User: How does a nanobody grip a surface where greasy aromatic rings sit beside charged side chains that favor water? The target is a head-tail adaptor protein.

Target sequence: MTNTLNGWEVPLTLKRIKQSIIDGDSVKTEEIINFQGVFQPLRDDQLQFKPEGQRSWSWYWIHAKAGTLNLQTQDKIEFQGTRYKVMSVKDYSLYGYIEYQVILDYE

Starting nanobody: QVQLVESGGGLVQAGGSLRLSCAASGITFSDLVMAWYRQDPGKQRALVARIFPFGGTDYDDSVKGRFTISRDNAKNTVHLQMNSLKPEDTAVYYCNAADPRRERHYWGQGTQVTVSS

Computed backbone of the complex, before any changes:
Amino acid sequence: MTNTLNGWEVPLTLKRIKQSIIDGDSVKTEEIINFQGVFQPLRDDQLQFKPEGQRSWSWYWIHAKAGTLNLQTQDKIEFQGTRYKVMSVKDYSLYGYIEYQVILDYE
Amino acid sequence: QVQLVESGGGLVQAGGSLRLSCAASGITFSDLVMAWYRQDPGKQRALVARIFPFGGTDYDDSVKGRFTISRDNAKNTVHLQMNSLKPEDTAVYYCNAADPRRERHYWGQGTQVTVSS
């Protein structure tokens, strides 16, 4: 059984900065979590709903099966050496998945 | 009015194949989670296969490698290709459409699949 057009998940990496106080000093650490998701460019019909100044950004969907990982806005996602920032989360976990919209992160 | 109409069920010998189809009217498939459920007498409906709007699929372990769910958005249909059928696949199969944005489910009336030894 092959789902080459359906269920094409790719490896993605969450990199999340944690900040803590150790001996009175602020210390930053990076949490790294690998997960699977479907990574696709946003369709043109979805781009039309973006504010005009944001339509030229590189927008993508990430769809993940529920129960794998919960991303938050501002999280950084790496895919194939390129970094993306989570801009929105729609939690459809009652229906089996979560939908994220991300942009290419030039920072 | 939303309607889901199943077809393609019937009687088949073990080892055979059937292709179930579900056609929708009154609703557009492209943003829906489409699924097939089965129901055995005295039991709740159980998920067999589902296909997400983004193309991902999810299968019950008992049917992996034998069943394939697919969708045709141009015809507003979803299909379940059932290969290598076994007598334990005998059940009523229901088409389900789920709209997560509106928090609604729609169901077909079901189609009988019977697999004889």

Expert: It has to cover the rings closely while leaving the charges solvated or paired. Every structure and binding outcome here is a computed prediction, with no assay behind it. Numbering runs sequentially along each chain, not by an antibody scheme, and substitutions always refer to the binder.

At the start, the binder's CDR2 lies against target V38, H63, G96 and Y97, and its CDR3 against target Y92, Y95 and Y97. Binder D31 and D58 form salt bridges with target R43 and K65, respectively.

User: The first trial is I51F in CDR2, where the isoleucine has no steady target contact. Would ordering it give me a better binder?

Expert: Yes, a better binder is predicted, and I51F is carried forward. The phenylalanine makes no steady contact either, so the contacts don't explain the gain.

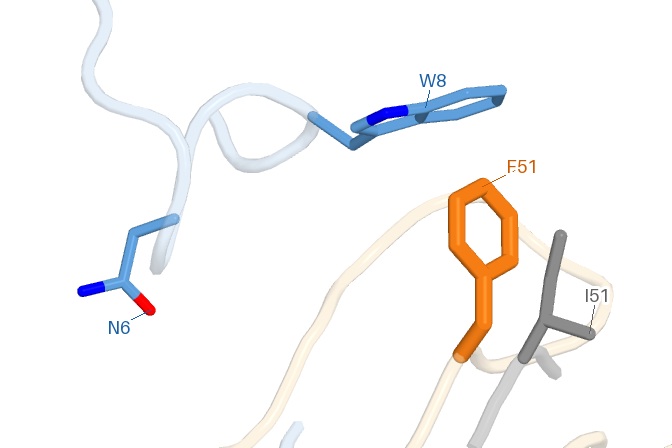
I51F near target N6 and W8, with the old side chain gray, the new one orange and target residues blue. Each close-up shows one of several predicted models, with close polar atoms joined by dashes; the discussion ignores those that don't recur across predictions.

User: Binder F52 rests on target K65, G96 and Y97, while P53 grazes Y97. Would swapping to F52L/P53N improve our hit?

Expert: No, it is a large predicted setback, with no reliable pose. Losing the broad ring or the proline's rigidity could be responsible, but this trial cannot separate them.

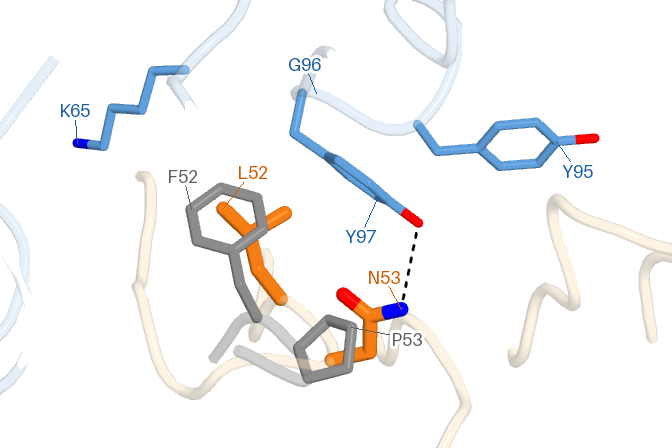
F52L/P53N with target K65, Y95, G96 and Y97.

User: Imagine changing only D58Y, where the CDR2 aspartate now just brushes target K65. How would affinity compare?

Expert: Predicted affinity is lower. The tyrosine finds no steady partner, and the pose shifts, bringing binder R50 against target Y95. Even a loosely placed negative charge may be useful near that lysine.

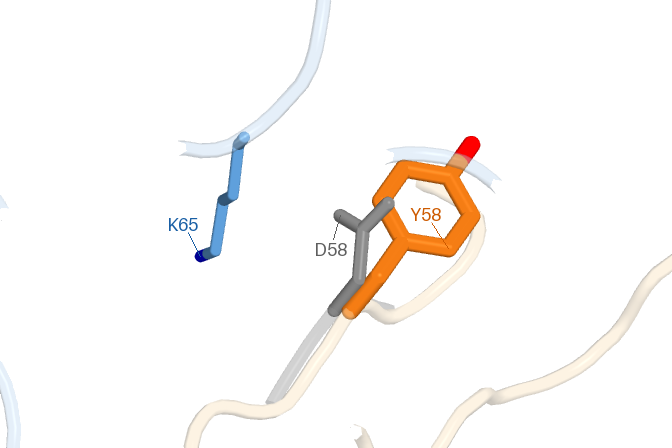
D58Y with target K65.

User: Binder F54 in CDR2 packs against target V38, H63 and Y97. Would F54D make a better binder?

Expert: No, a far worse one is predicted, and it has no dependable pose. Burying a carboxylate on this largely nonpolar patch probably costs hydration with little in return.

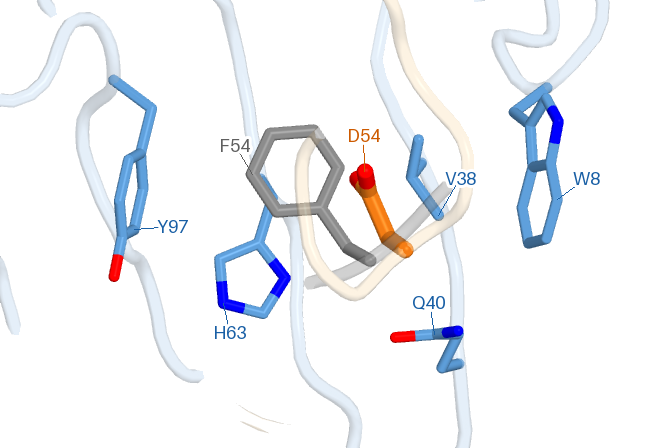
F54D laid onto the earlier pose, with target W8, V38, Q40, H63 and Y97.

User: Binder F51 has no steady contact, and A98 in CDR3 sits against target Y95. Would F51I/A98F be an improvement?

Expert: No, the model predicts a major setback and cannot place the binder confidently. The starting design has I51 and does find a pose, which implicates A98F. There is probably too little room beside target Y95 for a ring.

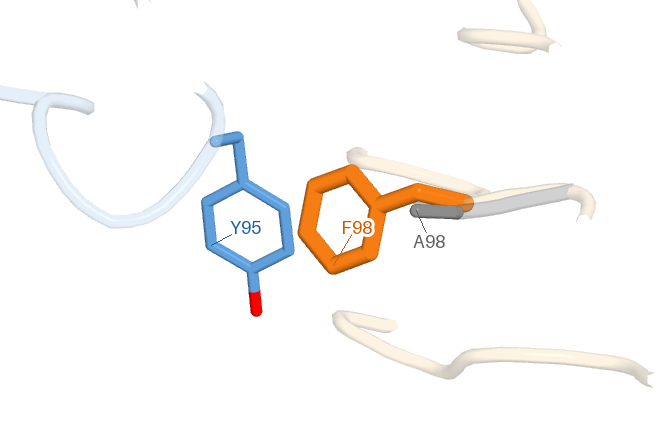
A98F laid onto the earlier pose, with target Y95.

User: Binder T57 in CDR2 hydrogen-bonds through its backbone to target K65. How would affinity compare with T57G alone?

Expert: It is predicted to be roughly unchanged, so the best design so far keeps T57. The glycine only skims target T4 and L5. The threonine side chain seems to contribute little in this pose.

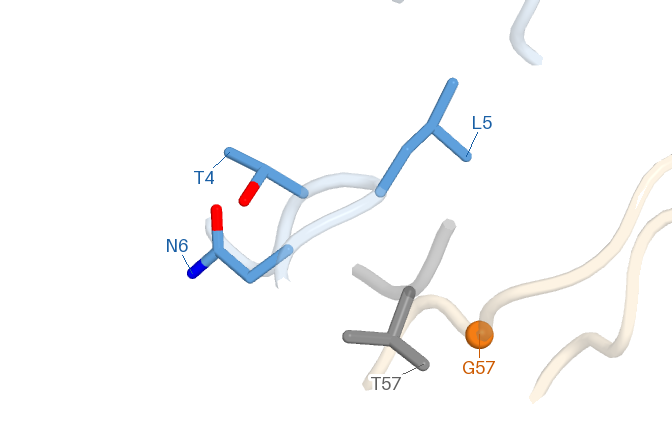
T57G with target T4, L5 and N6.

User: Would ordering F51I/P53M get me a better binder? Binder F51 lacks a steady partner, and P53 lightly touches target Y97.

Expert: No, a worse one, by prediction. The methionine packs against target Y97, binder D58 pairs with target K65, and I51 has no steady contact. Because this also undoes the beneficial I51F, the methionine's own effect is unclear.

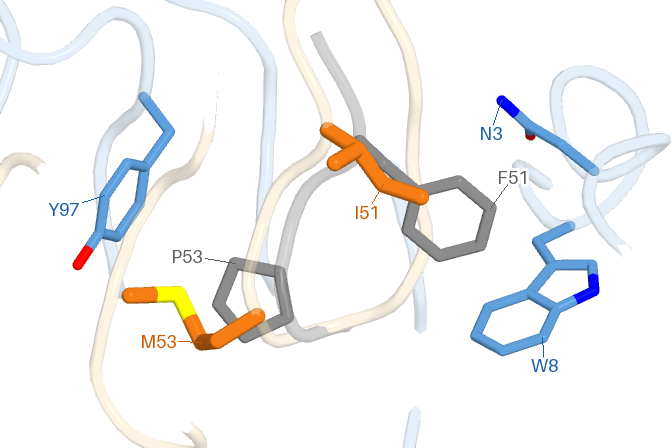
F51I/P53M with target N3, W8 and Y97.

User: Binder E103 in CDR3 is at the fringe of target Y95. Would switching to E103L improve the hit?

Expert: No, it is a predicted setback, although the leucine does pack on that tyrosine. The contacts don't account for this, though the glutamate might help by supporting its arginine-rich loop.

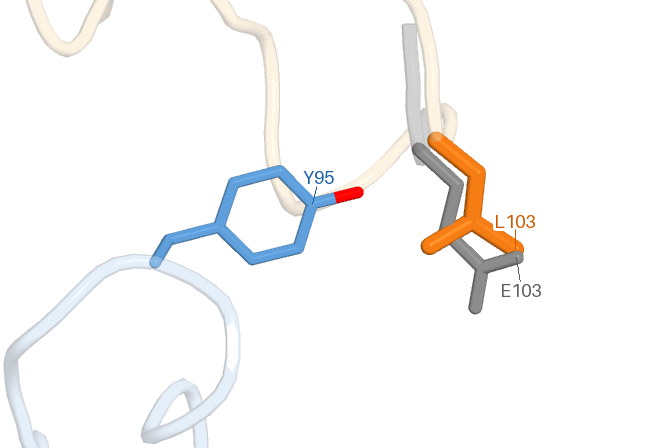
E103L with target Y95.

User: Picture F51Y/F54V, changing the binder's uncontacted F51 and the F54 that covers target V38, H63 and Y97. What happens to affinity?

Expert: Its predicted affinity is much lower, and no convincing pose emerges. Valine may be too short to cover the patch, or the added hydroxyl may fit poorly at position 51.

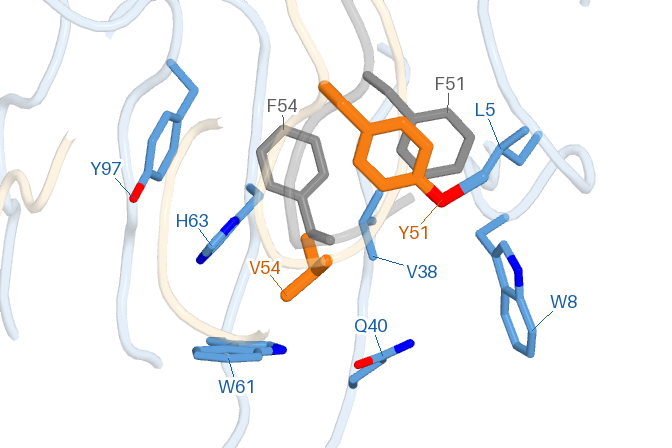
F51Y/F54V with target L5, W8, V38, Q40, W61, H63 and Y97.

User: Binder R50 in CDR2 makes glancing contact with target Y95 and G96. Would R50S give a better binder?

Expert: No, an equivalent one is expected, and R50 stays. Serine has no steady contact, but binder T57 gains a backbone hydrogen bond with target N6, binder D58 pairs with target K65, and binder K64 meets target T2. These may offset a small loss.

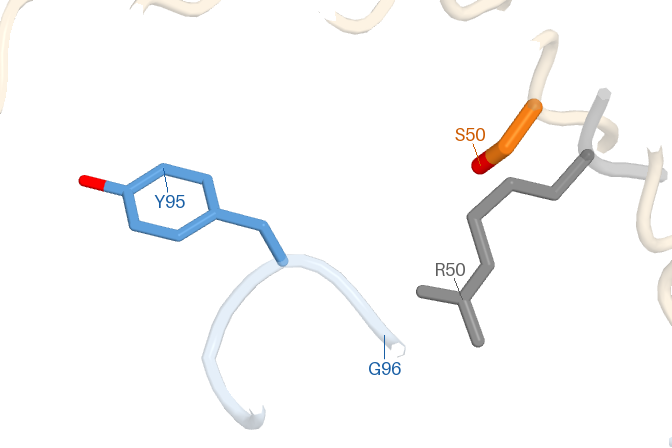
R50S with target Y95 and G96.

User: Binder F54 lies on target V38, H63 and Y97, and T57 has its backbone bond to target K65. Would swapping to F54L/T57G improve things?

Expert: Yes, a large improvement is predicted, and I51F/F54L/T57G becomes the best design so far. The pose shifts. L54 packs on target W61 and H63 and makes a backbone hydrogen bond to Q40, while G57 keeps the bond to K65. Binder D31 gains a salt bridge with target R43, and binder F51 now lies along the target's N-terminal loop.

T57G alone was neutral, so the leucine makes the difference, though it may need the glycine. Its smaller, branched side chain plausibly lets CDR2 settle more snugly.

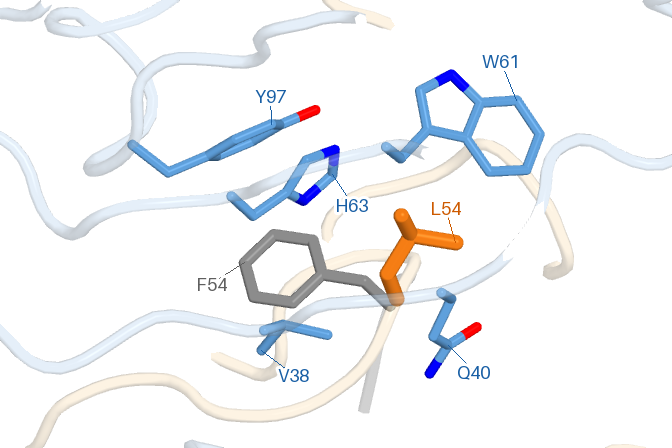
F54L with target V38, Q40, W61, H63 and Y97.

User: Binder Y59 in CDR2 now packs on target L5, and R101 in CDR3 brushes target Y92. How would Y59P/R101K compare in affinity?

Expert: Much lower, the model predicts. P59 loses its contact, and K101 only grazes target Q46 and Y92. Binder F51 comes off target N3, T4 and L5, and gains elsewhere, including binder D58 pairing with target K65, don't compensate. Proline may distort the strand, but neither substitution is isolated.

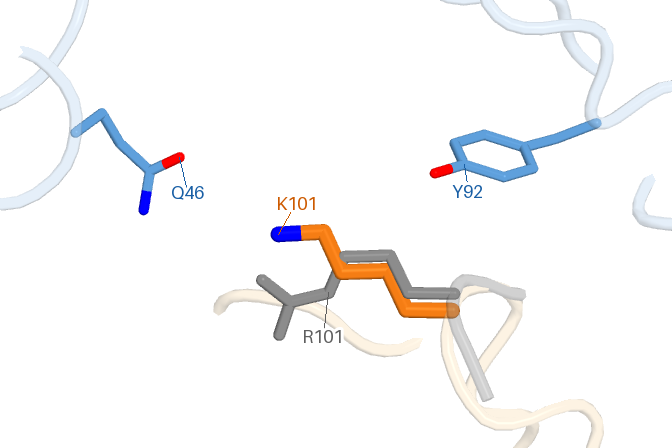
R101K with target Q46 and Y92.

User: Binder F51 is nestled against target N3, T4, L5 and W8, and G57 bonds to target K65. Would F51L/G57S be a better binder to order?

Expert: No, it is predicted to be far worse. S57 keeps the backbone bond, but L51 has no steady contact. Binder framework residues T68, I69 and R71 also let go of target T4, L5 and N3, respectively. Either substitution could be loosening the hold on that loop.

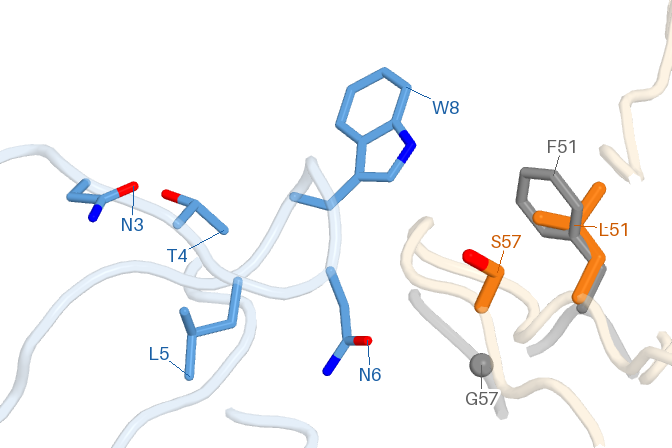
F51L/G57S with target N3, T4, L5, N6 and W8.

User: Binder P100 in CDR3 sits among target Y92, Y95 and Y97. Would trading it for P100F improve our hit?

Expert: No, a severe setback is predicted, with no trustworthy pose. Proline fits compactly against aromatic faces and stiffens its own loop. Phenylalanine probably crowds the site while giving up that stiffness.

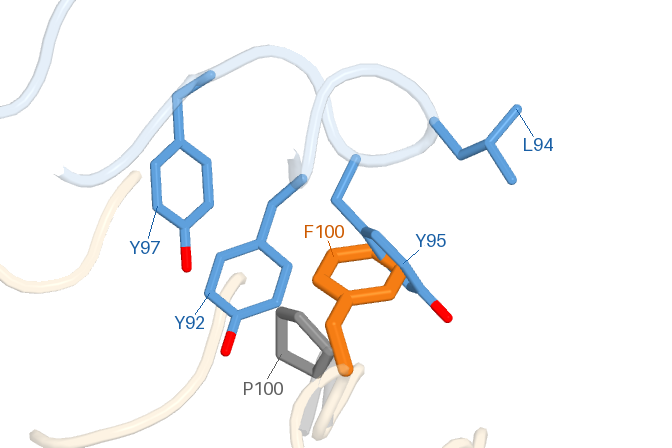
P100F laid onto the earlier pose, with target Y92, L94, Y95 and Y97.

User: Suppose the only change is Y59F, at the binder tyrosine resting on target L5. Where would affinity land?

Expert: Far lower, according to the prediction. The phenylalanine still packs on target L5, so the contacts leave this unexplained. The missing hydroxyl evidently matters, perhaps within the binder itself.

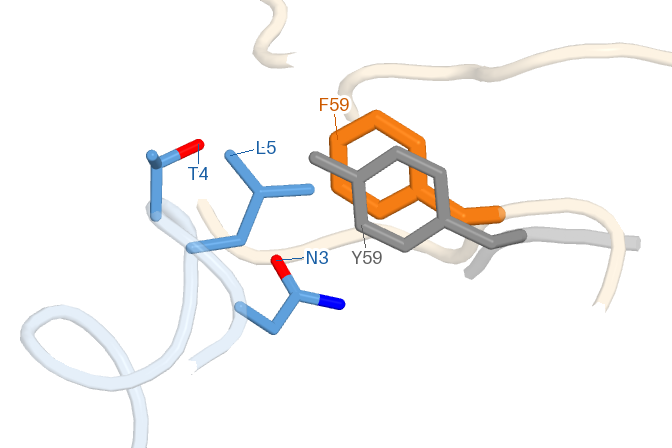
Y59F with target N3, T4 and L5.

User: Binder G55 in CDR2 lightly touches target W8 and V38. Would G55F get me a better binder?

Expert: No, the prediction is a much worse binder without a settled pose. Glycine may be needed for the turn's backbone shape, or there may be no space for a ring.

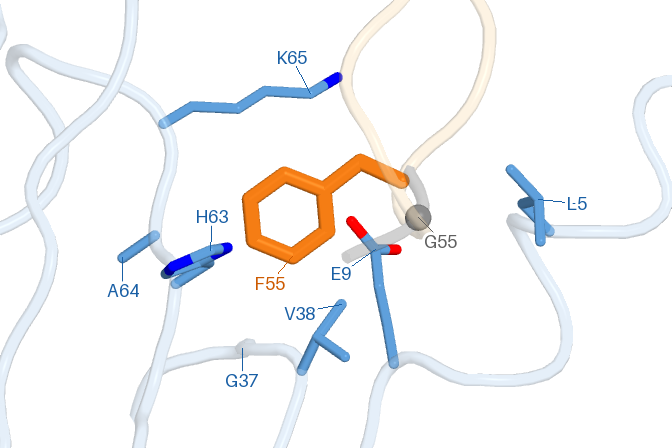
G55F with target L5, E9, G37, V38, H63, A64 and K65.

User: Would swapping to F51I alone be an improvement, with binder F51 currently against target N3, T4, L5 and W8?

Expert: No, it is a large computed setback. Isoleucine makes no steady contact, and binder T68 leaves target T4. Binder V33 gains packing on target Y97 and binder D58 pairs with target K65, but that is not enough. This isolates position 51 and suggests that its ring anchors the target's N-terminal loop in this pose.

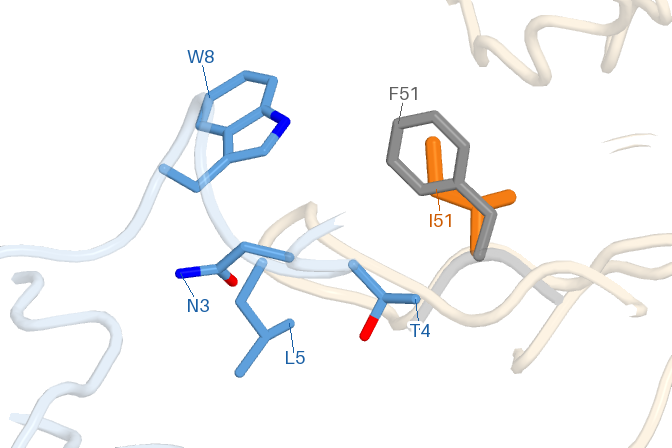
F51I with target N3, T4, L5 and W8.

User: Imagine only P100I, replacing the binder proline amid target Y92, Y95 and Y97. How would affinity compare?

Expert: Modelled affinity is lower. Isoleucine packs on the same tyrosines and is less damaging than phenylalanine. Nonpolar contact alone seems insufficient, so proline's shape or backbone restraint probably matters.

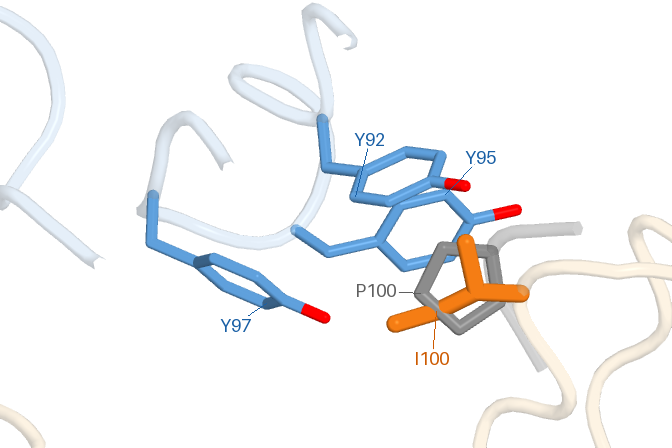
P100I with target Y92, Y95 and Y97.

User: Binder L54 engages target Q40, W61 and H63, and P100 faces target Y92, Y95 and Y97. Would ordering L54F/P100E give a better binder?

Expert: No, a far worse one is predicted, with no credible pose. L54F by itself recreates the earlier T57G variant, which was predicted to be weaker but still had a pose. The glutamate probably does the further damage by putting a charge among aromatic rings.

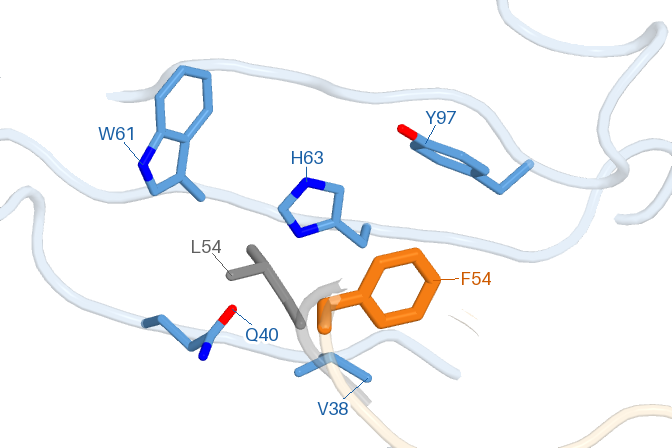
L54F with target V38, Q40, W61, H63 and Y97.

User: Which design is best overall, and what does this target want?

Expert: The best is I51F/F54L/T57G, predicted to bind far better than the starting nanobody, with a confidently modelled interface.

Final sequence: QVQLVESGGGLVQAGGSLRLSCAASGITFSDLVMAWYRQDPGKQRALVARFFPLGGGDYDDSVKGRFTISRDNAKNTVHLQMNSLKPEDTAVYYCNAADPRRERHYWGQGTQVTVSS

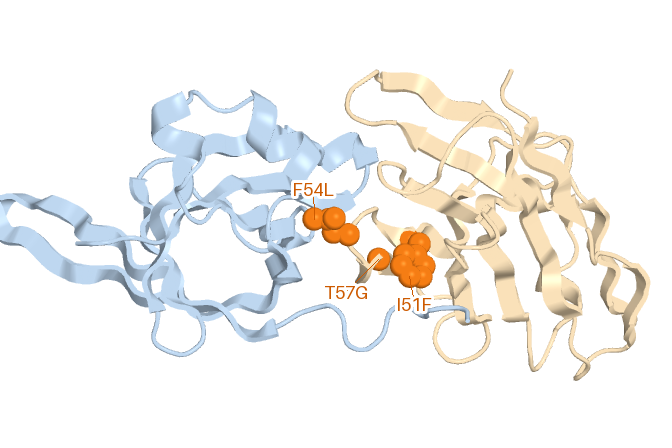
The final complex, with the target pale blue, the binder pale orange and side chains that differ from the start as orange spheres.

The predictions favor a close fit over three neighboring areas. Along the target's N-terminal loop, they favor phenylalanine at binder position 51 and tyrosine, hydroxyl included, at 59, with framework T68, I69, R71 and D72 alongside. At target Q40, W61 and H63, they favor leucine at binder position 54, next to glycine at 55. Against target Y92, Y95 and Y97, they favor compact binder residues, alanine at 98 and proline at 100. Binder F52 and P53 also cover target Y97, though their separate contributions are unresolved.

Polar contacts complete the interface: binder D31 pairs with target R43, and the backbone of binder G57 bonds to target K65. Binder positions 50 and 57 tolerated smaller residues in the earlier pose, while aspartate was preferred to tyrosine at 58.

The predictions argue against acidic side chains at binder positions 54 and 100, bulky rings at 55, 98 and 100, and adding hydrophobic contact for its own sake, as with E103L.